Our target was a DUF4404 family protein from Desulfobacterales, possibly just one domain of it: MLKHTLEKIETKIKYSPNIPKDKKKEYFELLNELNADINELSKTQKETAESIKGFTKISAHEATRDQIDPNLVRISLEGLSSSVKELHASYPKLVNTVNSICSFLSKIGI

Our starting binder was a nanobody of 124 residues: QVQLVESGGGLVQAGGSLRLSCAASRRTDDINAMAWFRQAPGKEREFVAKIYWVIGIATYGDSVKGRFTISRDKGKNTVYLQMDSLKPEDTAVYYCAAQVSSSYYNGPGDYDYWGQGTQVTVSS

Predicted complex (target, then binder):
């Protein structure tokens, strides 16, 4: 499910004129890392994994829609960051990846 | 290039509190995380706390967990370390560090920029 969402996001980002090519590649690499980390997390913390998937999807949508609402981008990114708050000790790679994704998405919403 | 300037160090009795500040001299747009490390005489530099710059999530070293709190103010390009319930073993030079290259490890080699350090001395 996140993989199909990744494909839709890739298409929207690929044709975005305001994002440098090297930043697009960096973002796609981050999404692939996130998907692998979420799949591993879902084996032991399914509800948390579902929240992260959901906020990732919403955040990406709000940052890439034709008429961007900066408040919805901010709120959705706050949801994504909250979803990993308690994982900093057990899943440090996942938390680091989410920080990078939020940094990227907050910049393209400008 | 980012210059980091620590302040707020000093002498305090055991059980007391101090608040350290670290101001970045320039914009921190690409900062992944900021951290505090400390180094006591004759010892290696020890990880104290890290805060992810964008999402604001913090991680602590075991020896300070529950006693220290890291926070940041993105508008001021500043990170803080609130140190409560201080012990003589907390005596050290405290260094602020900034990580631009993304890493989830917390060794000194995982940080790109460093401050000059501020002395914290906890008397028994």
């Amino acid at each position: 499910m996140l993989k199909h969402t990744l494909e839709k996001i890739e298409t929207k980002i690929k044709y975005s004129p305001n994002i440098p090519k090297d930043k697009k590649k960096e973002y796609f690499e981050l999404l692939n890392e996130l998907n692998a980390d979420i799949n591993e997390l879902s084996k032991t913390q399914k509800e948390t994994a579902e929240s992260i998937k959901g906020f990732t999807k919403i955040s990406a949508h709000e940052a890439t829609r034709d008429q961007i609402d900066p408040n919805l981008v901010r709120i959705s990114l706050e949801g994504l960051s909250s979803s990993v708050k308690e994982l900093h000790a057990s899943y440090p790679k996942l938390v680091n990846t989410v920080n990078s994704i939020c940094s990227f998405l907050s910049k393209i919403g400008i | 290039q980012v210059q980091l300037v620590e302040s707020g160090g000093g002498l305090v009795q055991a059980g007391g509190s101090l608040r350290l500040s670290c101001a970045a001299s320039r914009r921190t747009d690409d900062i992944n995380a900021m951290a505090w490390f400390r180094q006591a005489p004759g010892k290696e530099r020890e990880f104290v706390a890290k805060i992810y710059w964008v999402i604001g999530i913090a991680t602590y070293g075991d020896s300070v967990k529950g006693r220290f709190t890291i926070s940041r103010d993105k508008g001021k390009n500043t990170v803080y370390l609130q140190m409560d319930s201080l012990k003589p073993e907390d005596t050290a030079v405290y260094y602020c560090a900034a990580q631009v290259s993304s890493s989830y490890y917390n060794g000194p080699g995982d940080y790109d920029y460093w401050g000059q350090g501020t002395q914290v001395t906890v008397s028994s």

Residues are numbered sequentially along each chain, without an antibody numbering scheme. Every structure and binding effect you will see was computed rather than measured, and the predictions may be mistaken.

Let's look first at the site, a helical surface running from target S81 to K107. It offered hydrophobic side chains such as V84, V95 and C102, the amides of N96 and N99, and several lysines.

From the nanobody's CDR1, D30 formed a salt bridge with target K107, and N32 hydrogen-bonded to target N96 and N99. CDR2 laid Y52, V54, I55 and I57 along the surface. In CDR3, S102 hydrogen-bonded to target N96, while Y104 rested against target P92, K93 and N96.

A script chose the swaps. Each mutant was built from the best design so far, which we'll call the reference, and compared with it.

## Mutant 1: I57Y and T59Q

We began in the binder's CDR2 with I57Y and T59Q, and the modelled interface deteriorated. I57 had lain against target V84, K85, H88 and V95. The tyrosine gave up V95 and reached S81, hydrogen-bonding to its backbone. Binder position 59 stayed peripheral, brushing target H88 and now P92 as well. Elsewhere, binder S102 gained a hydrogen bond to target S100.

Notice that new hydrogen bonds did not guarantee a better design. The lost hydrophobic contact may have mattered more, but we could not separate the two swaps, and neither was kept.

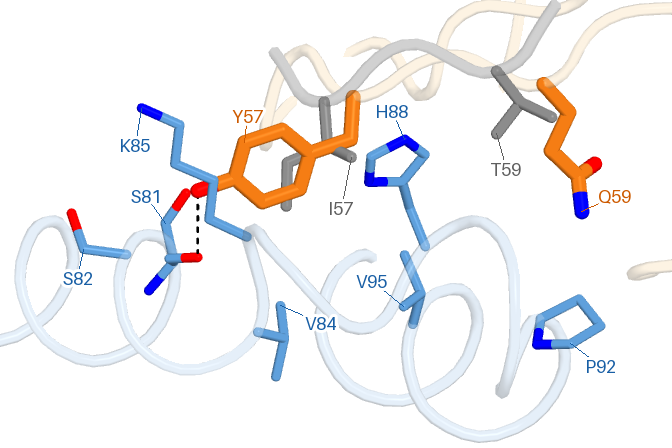
The binder swaps I57Y and T59Q near target S81, V84, K85, H88 and V95, with old side chains in gray, new ones in orange and target residues in blue. In every panel, a dashed line is a polar contact in that particular model; the discussion ignores those that don't recur across predictions.

## Mutant 2: V54A

Next came V54A, also in CDR2, which was expected to enhance affinity. Like the valine, the alanine touched target C102 and S103 and made a backbone hydrogen bond to target N99. The contacts alone therefore offered no explanation. One possibility is that the branched valine was crowded here, and a lone methyl group let the loop settle more comfortably against the helix. This mutant became the reference.

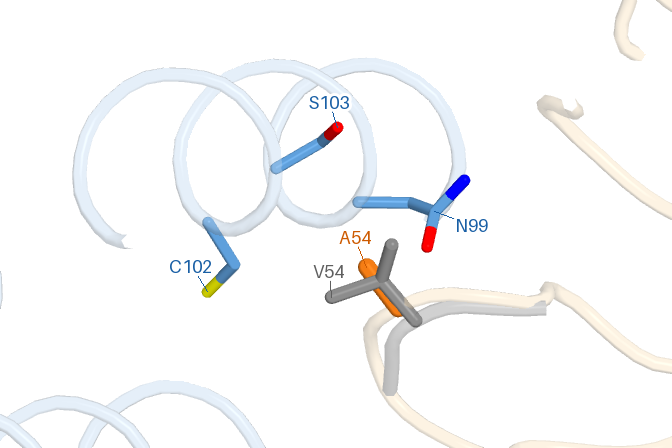
Binder V54A beside target N99, C102 and S103.

## Mutant 3: I55L and A58D

With the CDR2 swaps I55L and A58D, the modelled interaction got weaker. I55 had nestled against target S81, N99 and C102, with a backbone hydrogen bond to N99. Leucine kept all of that, and added contact with target V98 and a backbone hydrogen bond to S81. However, binder I57 lost its contact with target V95.

Binder position 58 only grazed target H88, whether alanine or aspartate. The pair may have disturbed the loop's fit, though this mutant could not tell us which swap was responsible. We dropped both.

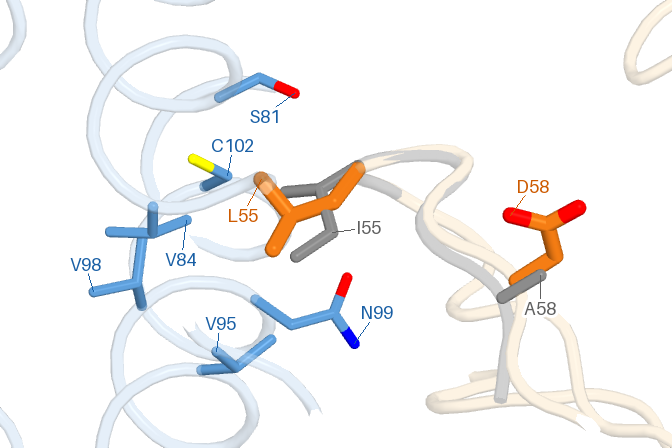
Binder I55L and A58D, shown with target S81, V84, V95, V98, N99 and C102.

## Mutant 4: A54V and S103H

Combining A54V in CDR2 with S103H in CDR3 was predicted to destabilize the complex considerably. The restored valine had the same partners as the alanine, target N99, C102 and S103. The binder's own position 103 made only marginal contact with target N96, before and after.

We already knew that valine at 54 fared worse than alanine. The bulky histidine may have added to the cost, but it was never tested alone. The reference kept A54.

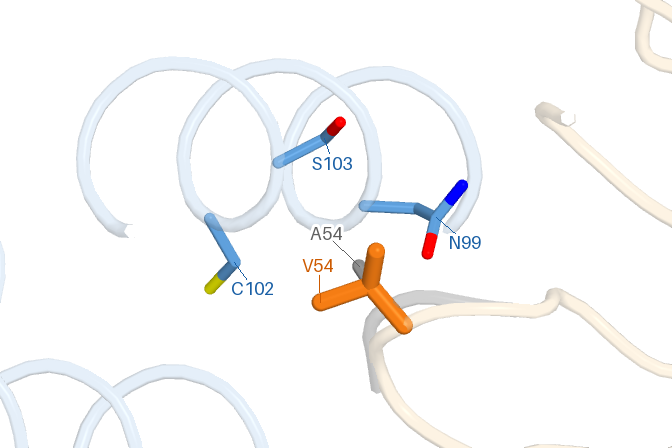
Binder A54V next to target N99, C102 and S103.

## Mutant 5: Q99R

The CDR3 swap Q99R gave what was expected to be a weaker binder. The binder's Q99 had made no lasting contact with the target, and arginine only just reached target N96. The telling changes lay elsewhere: binder A54 came against target N99, while binder N32 lost its side-chain hydrogen bonds to target N96 and N99.

Asparagine amides both donate and accept hydrogen bonds, but need good alignment to do so. The long, charged arginine plausibly upset that arrangement, so a residue outside the contact surface could still matter. Q99 stayed.

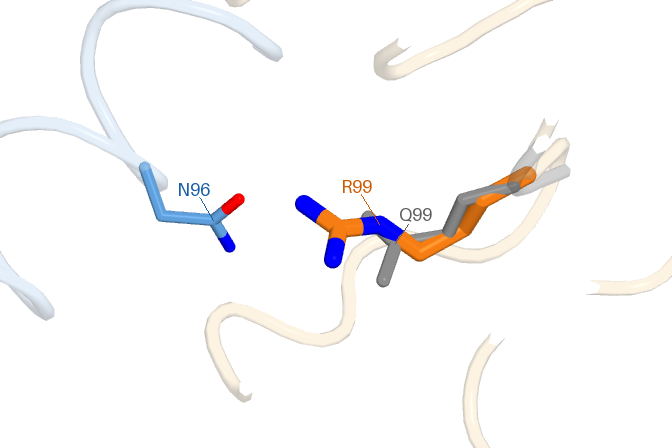
Binder Q99R near target N96.

## Mutant 6: I55L

Here we had I55L on its own, and it was expected to reduce affinity. Once again leucine retained the isoleucine's contacts with target S81, N99 and C102, while adding V98 and a backbone hydrogen bond to S81. This time binder I57 held on to target V95.

So leucine was unfavorable even without A58D, for reasons the contacts did not reveal. Isoleucine branches closer to the backbone, which may have suited the shape of this loop. We kept I55.

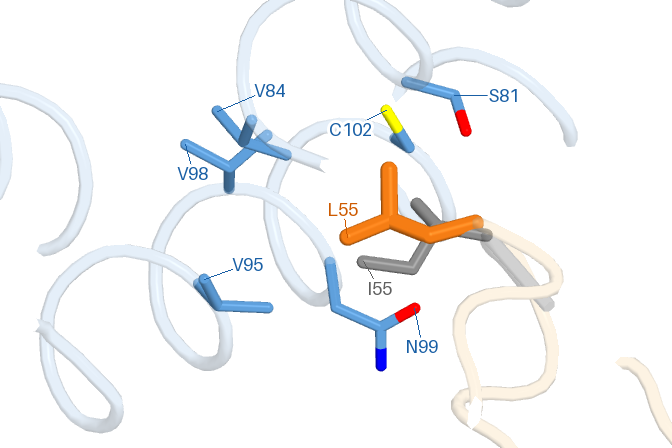
Binder I55L among target S81, V84, V95, V98, N99 and C102.

## Mutant 7: I55D and Y104R

When I55D in CDR2 was paired with Y104R in CDR3, the modelled interface deteriorated sharply. The binder could no longer be placed reliably, so we had no new contacts to read.

We could only reason from the old ones. Aspartate put a charge where isoleucine had covered the uncharged target residues S81, N99 and C102. Arginine brought a positive charge to a position that had rested against target K93. Either could have been costly, and both were discarded.

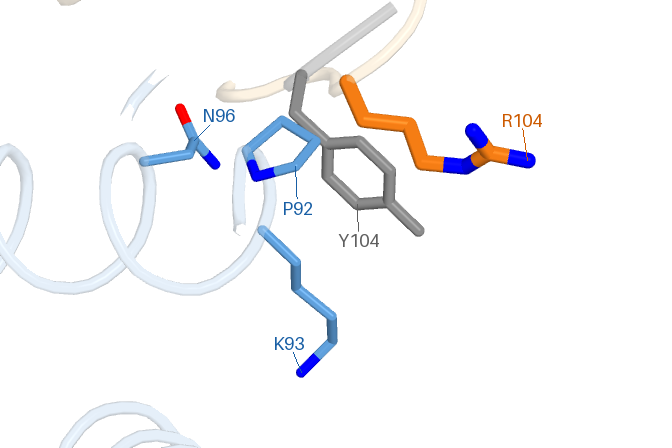
Binder Y104R laid onto the earlier design's pose, beside target P92, K93 and N96.

## Mutant 8: Y104E

Y104E in CDR3 left the modelled interaction essentially unchanged. Glutamate lay against target P92, K93 and N96, just as tyrosine had. An acid near a lysine might have made up for the lost aromatic surface, although no salt bridge appeared. With nothing gained, the reference retained Y104.

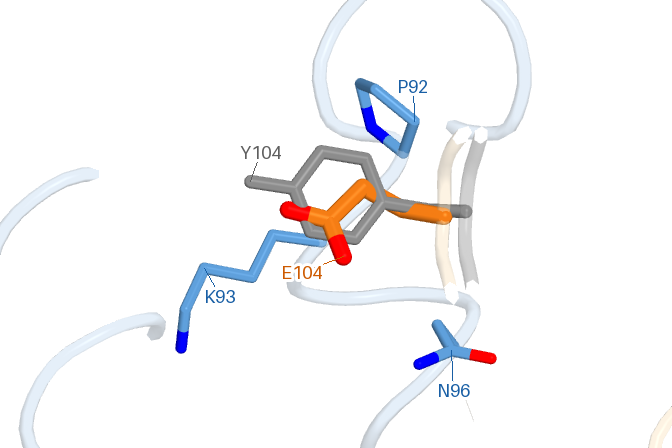
Binder Y104E against target P92, K93 and N96.

## Mutant 9: D30S and Y52E

The mutant carrying D30S in CDR1 and Y52E in CDR2 was expected to be a much weaker binder. No dependable binding position emerged for it.

In the reference, D30 only skimmed target K107, without the salt bridge of the starting model. Y52, by contrast, spread across target V95, N96 and N99 at the heart of the site. Replacing that ring with a carboxylate, which is costly to bury, seemed the likelier culprit, but the pair did not prove it. Neither swap went forward.

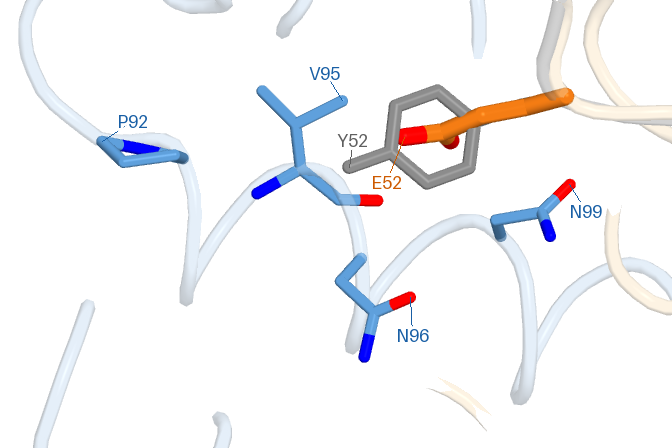
Binder Y52E laid onto the earlier design's pose, with target P92, V95, N96 and N99.

## Mutant 10: A54M

Back in CDR2, A54M was predicted to destabilize the complex. Methionine preserved the backbone hydrogen bond to target N99 and the contacts with target C102 and S103, but found no new partner.

A branched side chain and a long, flexible one had now both fared worse than alanine. That suggested limited room at this position, and A54 remained.

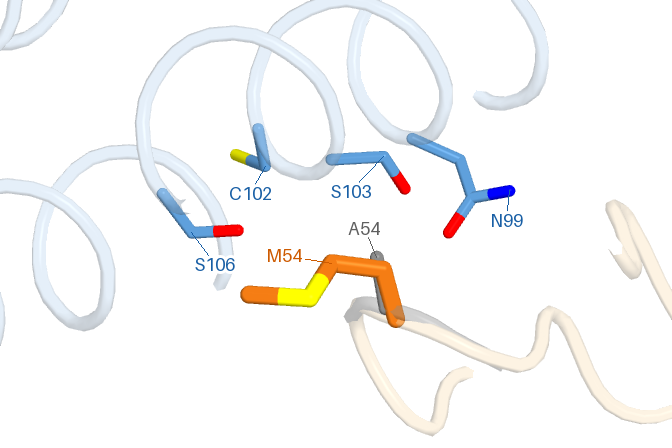
Binder A54M beside target N99, C102, S103 and S106.

## Mutant 11: D29N and D30G

With D29N and D30G together in CDR1, the modelled interface improved. D29 had made a backbone hydrogen bond to target K107, whereas the asparagine merely brushed that lysine. Binder position 30 remained in faint contact with K107.

Removing two acids beside a lysine might have looked unpromising, and the contacts did not explain the gain. Perhaps the loop benefited from less charge and from glycine's backbone freedom. Both swaps joined A54 in the new reference.

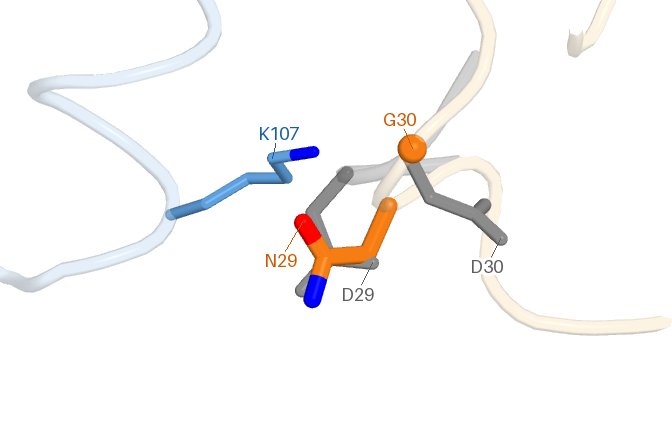
Binder D29N and D30G near target K107.

## Mutant 12: Y104E

Y104E came up again, now on the new reference, and the modelled interaction got weaker. Glutamate still met target P92 and K93, but lost the contact that tyrosine made with N96.

Earlier, when this swap was neutral, glutamate had kept that contact. Reaching target N96 may therefore have been part of this position's job, one the broad ring did more consistently. Y104 was retained.

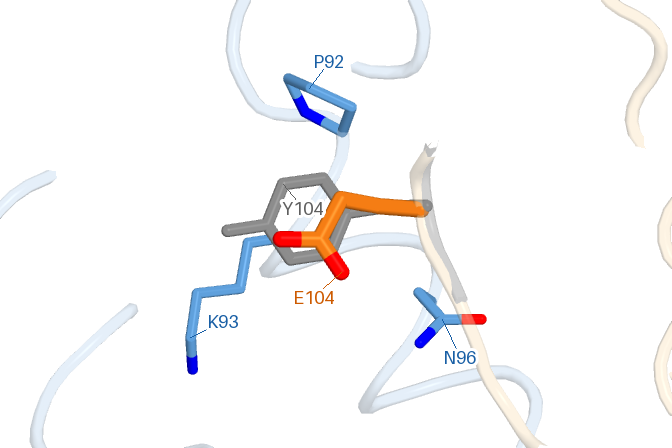
Binder Y104E shown with target P92, K93 and N96.

## Mutant 13: G30D

Reversing one CDR1 swap with G30D was expected to reduce affinity. Glycine had lightly touched target K107, but the aspartate formed no persistent contact with the target. Binder N29 gained a backbone hydrogen bond to K107, while over in CDR3, binder S102 lost the hydrogen bond to target S100 that it made in the reference.

Glycine was thus preferable beside N29, possibly through its effect on how the binder sat. We kept G30.

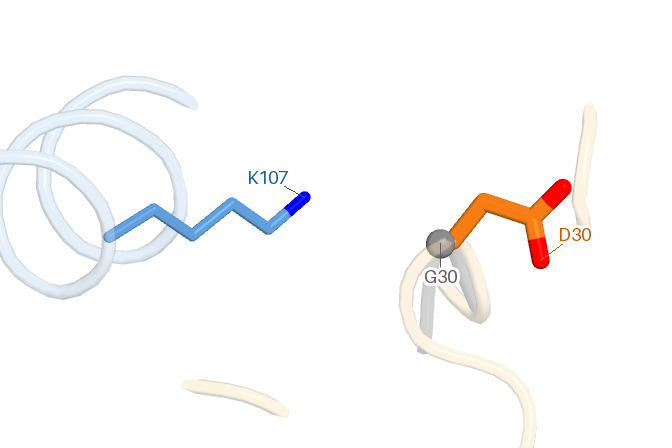
Binder G30D in the vicinity of target K107.

## Mutant 14: Y52F

The conservative CDR2 swap Y52F was expected to yield a weaker binder. Phenylalanine covered the same target residues, V95, N96 and N99, and the only chemical difference was the missing hydroxyl.

That hydroxyl had shown no hydrogen bond to the target, so the cause remained uncertain. It may have suited the polar surroundings or helped organize the binder's own loops. Tyrosine stayed.

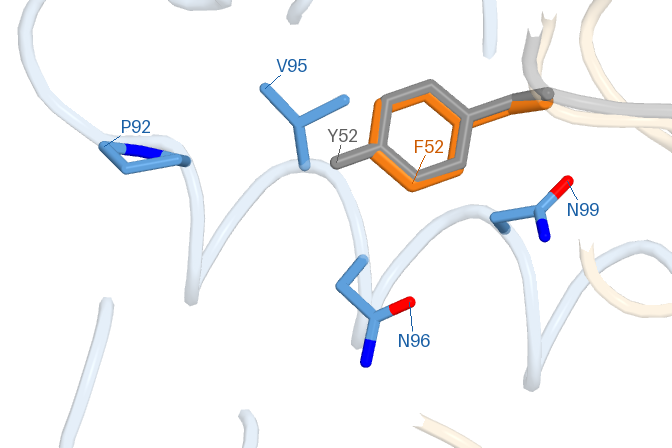
Binder Y52F facing target P92, V95, N96 and N99.

## Mutant 15: N29D and Y104E

For N29D in CDR1 combined with Y104E in CDR3, the modelled interface deteriorated. The aspartate lost even the asparagine's light touch on target K107. The glutamate again contacted target P92 and K93 but missed N96.

Y104E alone had already been unfavorable on this reference, so this result told us little about N29D. Both were set aside.

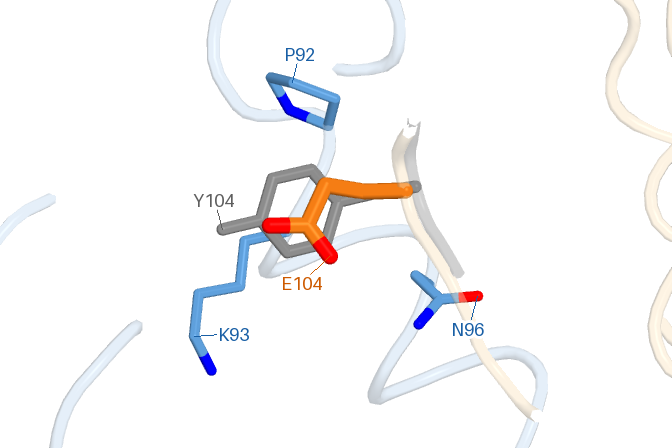
Binder Y104E alongside target P92, K93 and N96.

## Mutant 16: N29D

By itself, N29D in CDR1 was predicted to destabilize the complex strongly. Aspartate, like asparagine, only grazed target K107, while binder S102 lost its hydrogen bond to target S100.

The two side chains are close in shape, so charge or altered hydrogen bonding within the loop may have been responsible. The contacts did not explain why the penalty exceeded that of the previous double mutant. Still, undoing either half of the CDR1 pair had now been unfavorable, and N29 stayed.

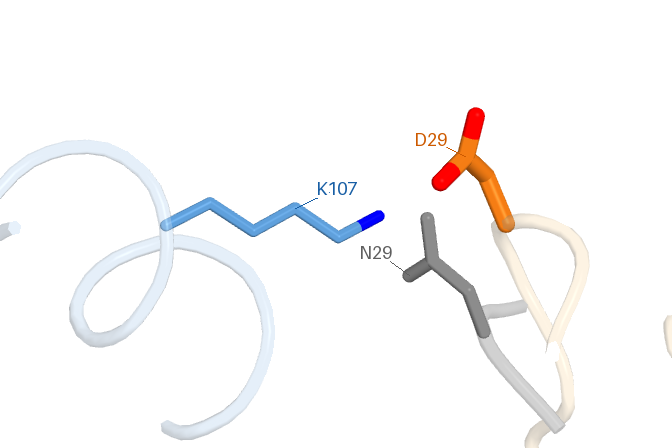
Binder N29D close to target K107.

## What the target wants

The best design overall was mutant 11, carrying D29N, D30G and V54A: QVQLVESGGGLVQAGGSLRLSCAASRRTNGINAMAWFRQAPGKEREFVAKIYWAIGIATYGDSVKGRFTISRDKGKNTVYLQMDSLKPEDTAVYYCAAQVSSSYYNGPGDYDYWGQGTQVTVSS

It was expected to be a much stronger binder than the starting nanobody, although its interface was predicted with only moderate confidence.

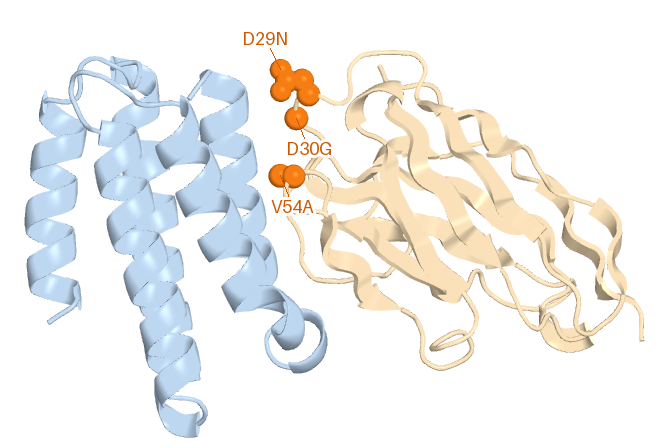
The whole final complex, with the target in pale blue, the binder in pale orange and the side chains that differ from the start as orange spheres.

So what should you take away? The predictions favored a binder organized around target N96 and N99. Binder N32 offered an amide to both, the backbone at binder positions 54 and 55 bonded to N99, and the small hydroxyl of binder S102 engaged target N96 and S100.

Around that polar center, they favored tyrosine at binder position 52 over target V95, and at 104 against target P92, K93 and N96. They preferred a small alanine at 54, facing target C102 and S103, and isoleucine at 55. The isoleucine at 57 supplied hydrophobic contact with target V84 and V95, though its only replacement came in a pair. At the CDR1 edge, neutral N29 with flexible G30 did best.

The predictions argued against extra bulk at binder position 54, leucine at 55, phenylalanine at 52 and arginine at 99. Charges at 52 and 55 looked risky too, though these were tested only alongside other swaps. Acids at 29, 30 or 104 brought no predicted benefit, despite the target's nearby lysines.